The target was a bacterial integron gene cassette protein.

Target sequence: MSSHLALIERSNGKDLKRVEVQLTFTESSPGRHHWRGEFLSPSAAGILPNERLSLTLATGEKGTIRVRETHFNSRTPDATLIHFTGMGPLA

Starting nanobody, numbered sequentially along the chain: EVQLVESGGGLVQPGRSLTLSCAASGSLDDEAIYGWYRQAPGKQRELVAAIYGGFIKYADSVKGRFTISRDNAKNSIYLQMNSLRPEDTALYYCARLQFDGPAKFYWGQGTQVTVSS

Modelled complex:
């Protein structure tokens, strides 16, 4: 798991989030790469499970992500932890 | 339209230091990621360091040697480069990554850093 800076964009062109994203890359089978990660979103953004988002890293690499889980923490009520998987390559 | 102008490059000996500066033509955008990138001859441009708010990302090759900083009062982003090596030789670019419909990079013109004895 490694920290990255990224822009996260919703498909409707709104609710853009600039975040530190934690990424994990794995090879699930020979030649097939899997990636997933997490980031903190403003709770008011209302990001939902199964939502597709666009991710652009500070490196210039781009990918599509699918939200898998959202976790609200009452100790930080204005932020929601978003877990996602990568859809296709990050390039 | 905010433009980025790099300065501070030059020819230096291995082990020496340089400070690169990136001056923005207007206020820095709190919603943008700013960074330093470099391109050596025959290679692809690569991230050196990026900064957003309190978060910083360095390329592994420069960790512990380079420091990125941001000065909102001077509308500037800096790269302090210590313990320079010949492999740090490259054209260094300042850039802003922001949402503009899709996410988009806005590049400066670059400043050359050459590390050689």
């Amino acid at each position: 798991m490694s920290s990255h800076l990224a822009l996260i964009e919703r498909s409707n062109g709104k609710d853009l989030k600039r975040v530190e994203v934690q990424l994990t890359f794995t090879e699930s089978s020979p030649g097939r790469h899997h990636w997933r990660g997490e980031f903190l979103s403003p709770s008011a953004a209302g990001i939902l499970p199964n939502e597709r988002l666009s991710l652009t890293l500070a490196t210039g690499e781009k990918g599509t992500i699918r939200v898998r889980e959202t976790h609200f923490n009452s100790r930080t009520p204005d932020a929601t932890l978003i877990h996602f998987t990568g859809m296709g390559p990050l390039a | 339209e905010v433009q980025l102008v790099e300065s501070g490059g030059g020819l230096v000996q291995p082990g020496r230091s340089l400070t690169l500066s990136c001056a923005a033509s207007g206020s820095l955008d709190d919603e943008a990621i700013y960074g330093w990138y470099r391109q050596a001859p025959g290679k692809q441009r690569e991230l050196v360091a990026a900064i957003y708010g309190g978060f910083i990302k360095y390329a592994d090759s420069v960790k512990g040697r380079f420091t990125i900083s941001r000065d909102n009062a001077k509308n500037s982003i800096y790269l302090q480069m210590n313990s320079l090596r010949p492999e740090d030789t490259a054209l260094y670019y300042c850039a802003r990554l922001q949402f503009d419909g899709p996410a988009k990079f806005y590049w400066g013109q670059g400043t050359q850093v050459t590390v050689s004895s």

Nothing was tested at the bench, so every structure and every effect on binding is a computed prediction.

## Round 1: I51W/Q98T

Against the starting design, which served as the first template, I51W/Q98T was predicted to leave the nanobody a far poorer binder. Binder Ile51, in CDR2, had only grazed target Leu5, and binder Gln98, in CDR3, had only grazed target Leu7. With both replaced, the nanobody could not be placed reliably on the target. Such faint contacts did not explain so large a loss, and either mutation could have been responsible.

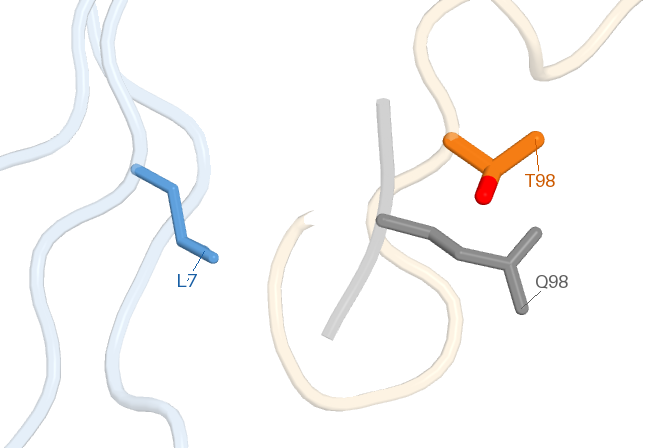
Q98T beside target Leu7, with the old side chain in gray, the new one in orange and the target in blue. Throughout, dashed lines are the polar contacts of just the one model drawn; the text goes by what most predictions agree on, which may be fewer bonds.

## Round 2: I51V/F55L/F105Y

Modelled binding strength for the I51V/F55L/F105Y variant was far lower than for the template. In the binder, Phe55 of CDR2 had rested on target Glu20, and Phe105 of CDR3 on target Gly60. The mutations shrank two CDR2 side chains and added a hydroxyl to the CDR3 ring, and no dependable binding arrangement emerged. Their separate effects could not be told apart.

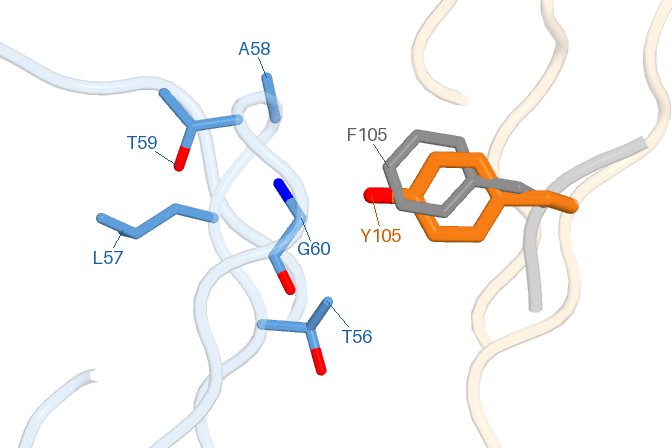
F105Y overlaid on the template's pose, with target residues Thr56 through Gly60.

## Round 3: I51L

The sequence containing I51L was predicted to bind the target much more loosely than the template. Leucine is as large and about as hydrophobic as isoleucine, but branches one carbon farther from the backbone. Even this change left the complex uncertain. Since binder Ile51 hardly met target Leu5, its shape may have mattered more for supporting CDR2 than for direct contact.

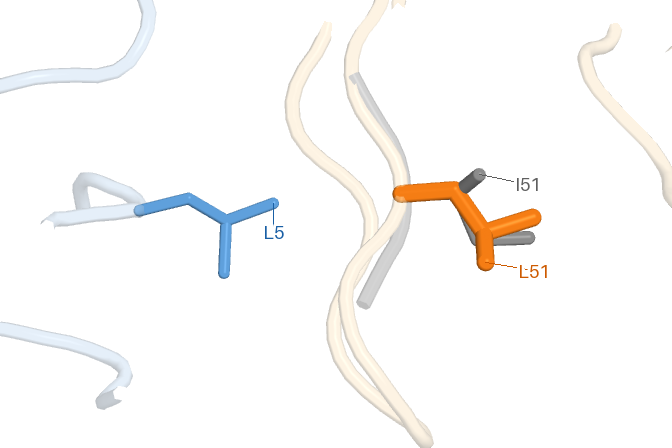
I51L overlaid on the template's pose, beside target Leu5.

## Round 4: F99M

For F99M, the computed change in binding was a large decrease from the template. Binder Phe99, in CDR3, had lain against target Glu9, Gly13 and Leu16. Methionine kept the hydrophobic character but replaced a flat, rigid ring with a flexible chain, and the variant had no well-defined position on the target. Hydrophobicity alone was apparently not enough in this template.

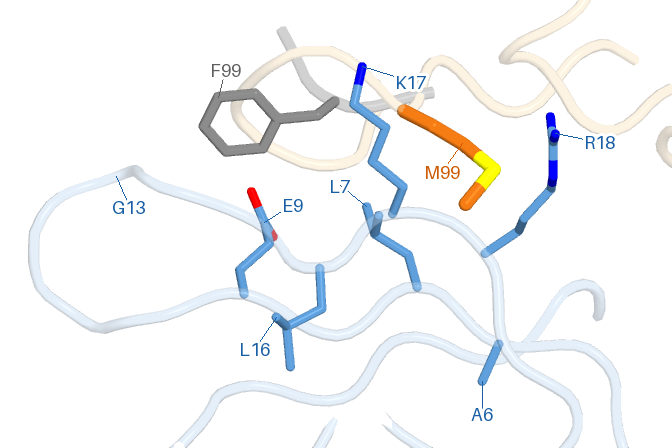
F99M among target residues including Glu9, Gly13 and Leu16.

## Round 5: I51N

Compared with the template, I51N was expected to make a far poorer binder. Asparagine put a polar amide where the binder had only brushed target Leu5, and no convincing complex resulted. A polar and a hydrophobic replacement had now each fared badly on their own, which strengthened the inference that CDR2 depended on the particular shape of isoleucine.

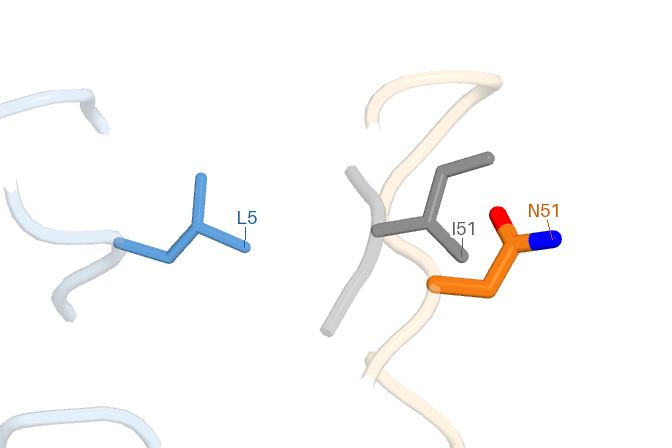
I51N next to target Leu5.

## Round 6: Y52F/I56D/A103L

Predicted binding for Y52F/I56D/A103L was much weaker than for the template. In CDR2, binder Tyr52 had leaned on target Leu5 and Arg18, while binder Ile56 had no lasting contact. In CDR3, binder Ala103 had fitted against target Leu7 and Thr56, with a hydrogen bond from its backbone to target Glu9. The variant could not be positioned with confidence. The lost hydroxyl, the new charge and the added bulk were all possible causes.

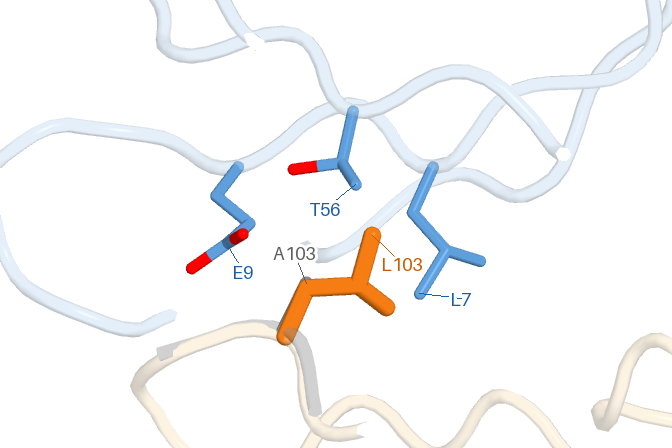
A103L superimposed on the template's pose, with target Leu7, Glu9 and Thr56.

## Round 7: Y52T/L97N/F99I

The nanobody carrying Y52T/L97N/F99I was modelled as holding the target far more loosely than the template did. All three positions had made contact, with binder Leu97 of CDR3 lying against target Leu7 and Thr56. Removing two aromatic rings and making a hydrophobic contact polar left no reliable complex. Asparagine is generally a poor partner for a leucine side chain, but its share of the loss was not isolated.

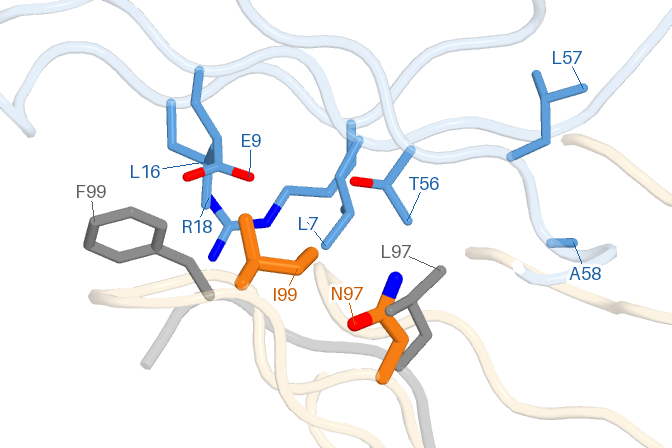
F99I and L97N on the template's pose, with target residues including Leu7, Glu9, Leu16 and Thr56.

## Round 8: I33M

The predicted effect of I33M was a steep drop in binding relative to the template. Binder Ile33, in CDR1, had covered target Leu5, Ala6 and Leu7, a hydrophobic stretch of strand. With methionine, the nanobody's placement became uncertain. A compact, branched side chain probably fitted this surface better than a longer, more mobile one. The starting design remained the template.

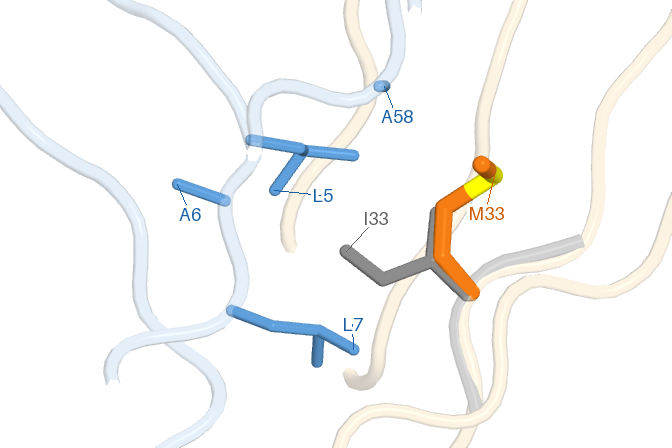
I33M overlaid on the template's pose, with target Leu5, Ala6, Leu7 and Ala58.

## Round 9: Y52S/F55L

Against the template, Y52S/F55L was predicted to make the nanobody a better binder. Where binder Tyr52 had pressed on target Leu5 and Arg18, the smaller serine stayed against Arg18 and hydrogen-bonded to it. Binder residue 55, now leucine, moved from target Glu20 to target Leu5, a natural hydrophobic partner.

Target Arg18 also gained a hydrogen bond with the backbone of binder Asp30 and a contact with binder Ile33. Removing bulk from CDR2 may have let the arginine settle between CDR1 and CDR2. Neither mutation was tried alone, so the credit belonged to the pair, and both were carried into the new template.

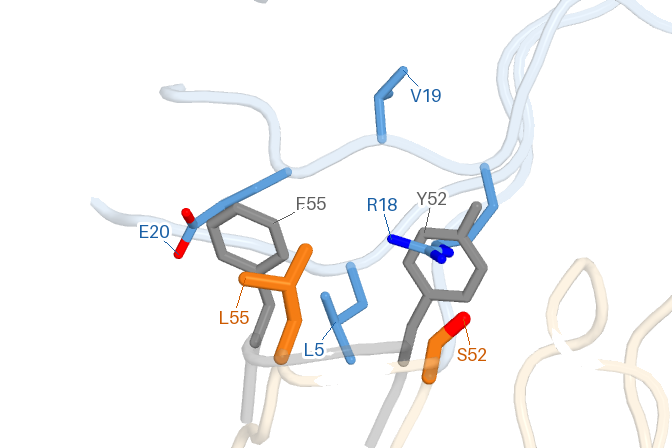
Y52S and F55L with target Leu5, Arg18, Val19 and Glu20.

## Round 10: S52T/F99L

Computed binding strength for S52T/F99L was about level with the template. Binder Thr52 touched target Leu5 and Arg18 but lacked serine's hydrogen bond, and binder Ile33 lost its contact with that arginine. Binder Phe99 had met target Glu9, Gly13 and Asp15 in this template, whereas leucine met target Leu7, Glu9, Asp15 and Lys17. Binder Glu31 also gained packing against target Lys17. Gains and losses may have cancelled, and neither mutation was kept.

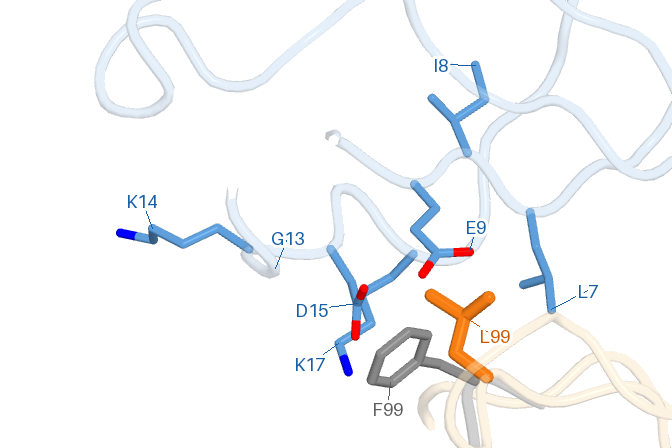
F99L with target residues including Leu7, Glu9, Asp15 and Lys17.

## Round 11: E31D/F99Y

The sequence containing E31D/F99Y was predicted to bind about as tightly as the template. Shortening binder Glu31, in CDR1, removed its salt bridge with target Lys17, and binder Ile33 again lost target Arg18. Binder Tyr99 lay against target Glu9, Gly13 and Leu16 and hydrogen-bonded to the Gly13 backbone, while the backbone of binder Ala103 gained a bond to target Lys62. These bonds may have offset the losses. The template stayed as it was.

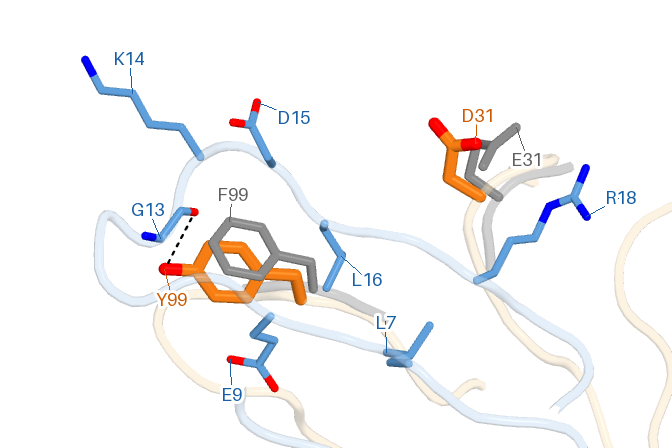
F99Y and E31D with target residues including Glu9, Gly13, Leu16 and Arg18.

## Round 12: L55R/P102Y/A103R

For L55R/P102Y/A103R, the modelled change was a large decrease in binding from the template. Long, charged arginines replaced binder Leu55, which had faced target Leu5, and binder Ala103, which had faced target Leu7 and Thr56. Binder Pro102, in CDR3, had only skimmed target Glu9. No trustworthy complex emerged. Charge and bulk plausibly suited these largely nonpolar sites poorly, though no single mutation could be blamed.

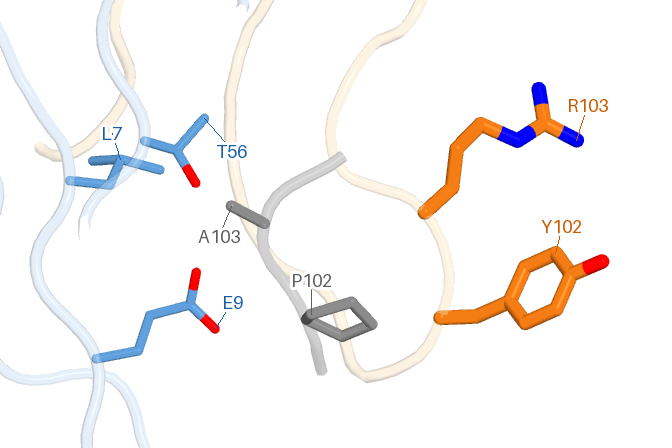
A103R and P102Y superimposed on the template's pose, with target Leu7, Glu9 and Thr56.

## Round 13: A50M

Relative to the template, A50M was predicted to produce a much poorer binder. Binder Ala50, in CDR2, had sat just within reach of target Leu5 and Ala58, and the methionine variant found no clear seat on the target. A light contact does not always mean there is room to fill, and the longer side chain may have crowded the target or its own neighbours.

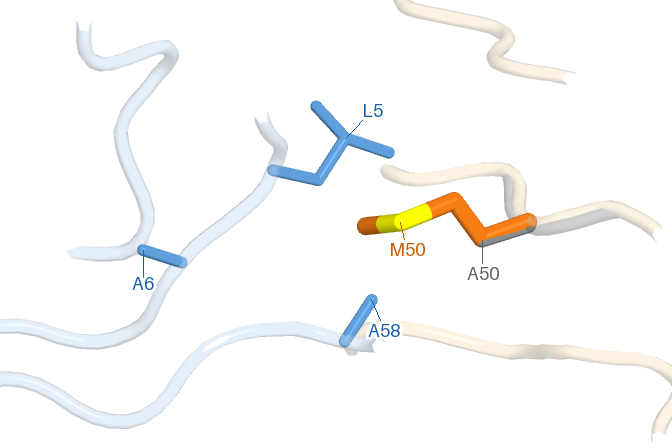
A50M on the template's pose, with target Leu5, Ala6 and Ala58.

## Round 14: K57E

Predicted binding strength for the K57E variant was higher than for the template. Binder Lys57, in CDR2, had hydrogen-bonded to the backbone of target Ser3 and rested on target Leu5. Glutamate instead bonded to target His4 and the backbone of target Leu5, and lay against both residues. Binder Leu55 also gained contact with target Arg18.

Lysine's amine donates hydrogen bonds, whereas a carboxylate accepts them, as it can from a backbone NH or a histidine. This part of the target strand therefore seemed to prefer an acceptor. As the only mutation, K57E accounted for the gain, and it joined the template.

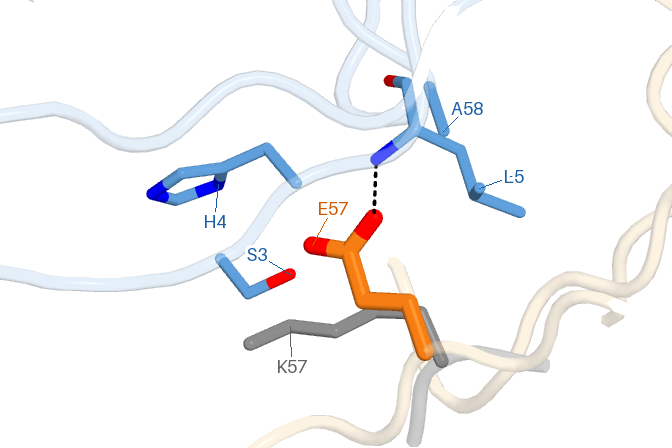
K57E with target Ser3, His4, Leu5 and Ala58.

## Round 15: Q98D/F99S/P102G

The sequence containing Q98D/F99S/P102G was computed to bind more tightly than the template. Binder Phe99 had by now been lying against target Leu7, Leu16 and Lys17, and serine kept only Leu16. Binder Asp98 grazed target Leu7 and Leu16, and binder Gly102, like the proline before it, scarcely reached target Glu9.

These contacts did not explain the gain. A less bulky, more flexible CDR3 may have settled more easily, but that was conjecture. The three mutations went forward together as the new template.

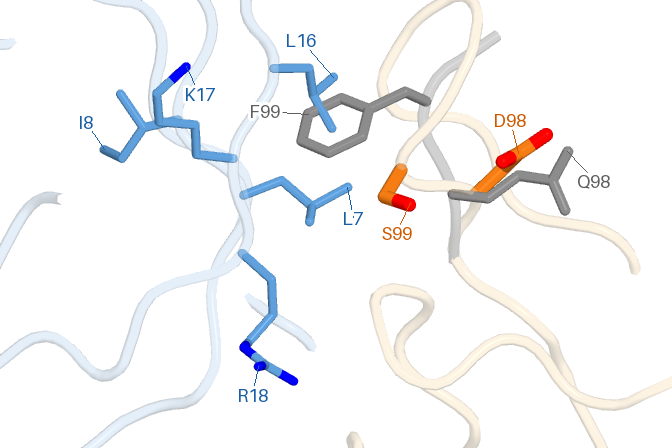
F99S and Q98D with target residues including Leu7, Leu16, Lys17 and Arg18.

## Round 16: E31D

With E31D alone, the predicted change from the template was a decrease in binding. Binder residue 31 only brushed target Leu7 and Arg18, whether as glutamate or aspartate. The losses appeared elsewhere, as binder Leu55 left target Arg18 and binder Glu57 lost its hydrogen bond to target His4. The shorter side chain may have subtly shifted how the nanobody sat, and Glu31 was retained.

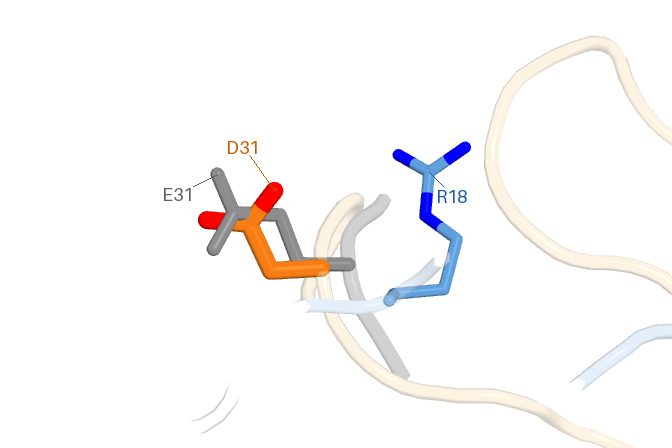
E31D near target Arg18.

## Round 17: A103L

Against the template, A103L was expected to leave the nanobody a far poorer binder. Binder Ala103 had sat against target Thr56, its backbone hydrogen-bonded to target Lys62. Leucine reached target Leu7 and Glu9 as well as Thr56, and binder Glu31 picked up target Lys17. However, the Lys62 bond disappeared, as did the bond from binder Glu57 to target His4. The extra bulk probably displaced the binder, so wider contact came at the cost of fit. Alanine stayed.

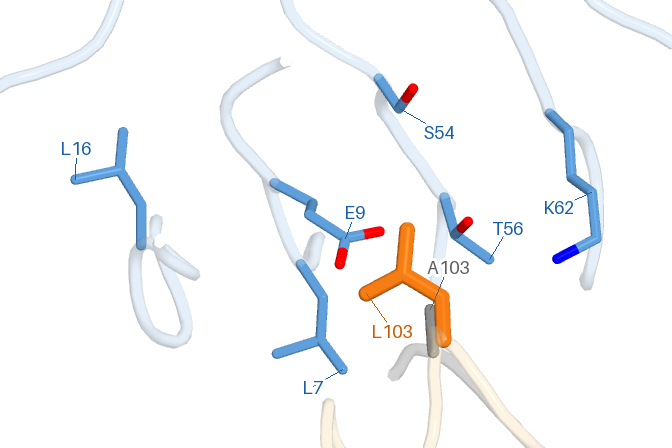
A103L with target residues including Leu7, Glu9, Thr56 and Lys62.

## Round 18: E31R/L97Y/S99R

Modelled binding for E31R/L97Y/S99R was far weaker than for the template. A large tyrosine replaced binder Leu97, which had fitted against target Leu7 and Thr56. Arginines replaced binder Glu31, near target Arg18, and binder Ser99, beside target Leu16. The complex could no longer be defined with confidence. Crowding and repulsion from target Lys17 and Arg18 were both plausible causes, and none of the mutations was kept.

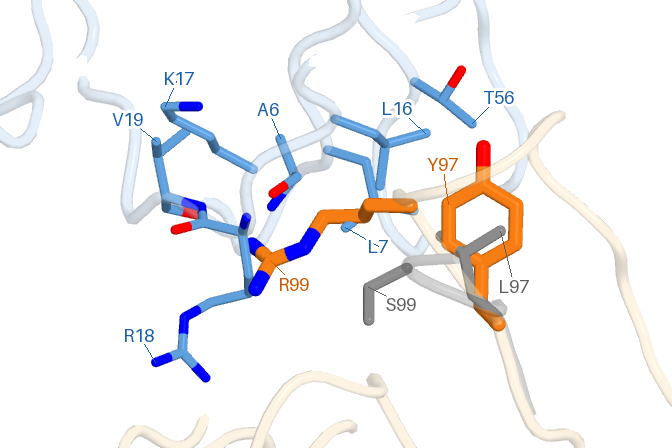
L97Y and S99R overlaid on the template's pose, with target residues including Leu7, Leu16, Lys17, Arg18 and Thr56.

## What the predictions favored

The best design was the template from round 15, carrying Y52S/F55L/K57E/Q98D/F99S/P102G. It was predicted to bind far better than the start, with a confidently modelled interface.

Final sequence: EVQLVESGGGLVQPGRSLTLSCAASGSLDDEAIYGWYRQAPGKQRELVAAISGGLIEYADSVKGRFTISRDNAKNSIYLQMNSLRPEDTALYYCARLDSDGGAKFYWGQGTQVTVSS

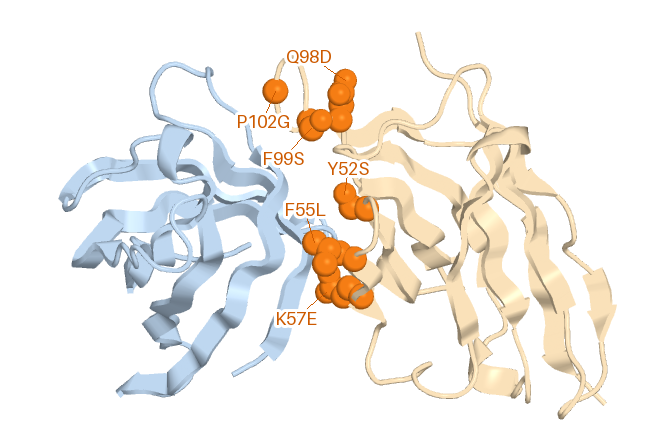
The whole final complex, with the target in pale blue, the binder in pale orange and the side chains that differ from the start as orange spheres.

The predictions favored medium-sized, branched hydrophobic side chains over the target strand from Leu5 to Leu7, supplied by binder Ile33, Leu55 and Leu97. Alongside them, binder Phe105 covered target Gly60. In the binder's framework, Leu47 lay on target Ala58 and Thr59, and Tyr37 hydrogen-bonded to the Ala58 backbone, though neither framework residue was varied.

Around this core, the favored contacts were hydrogen bonds. A small, polar serine at binder position 52, introduced together with Leu55, held target Arg18 with help from the backbone of binder Asp30. Glutamate at binder position 57 engaged target His4 and the Leu5 backbone. A small alanine at binder position 103 went with a backbone bond to target Lys62. Binder position 99 depended on context, since methionine fared badly in the starting design while serine did well alongside Asp98 and Gly102.

The predictions argued against enlarging binder Ala50 or Ala103, putting methionine in place of Ile33, shortening Glu31 in the final design, or replacing Ile51 despite its faint contact. Variants that added arginines to the binding face also fared badly, although these always carried other mutations too.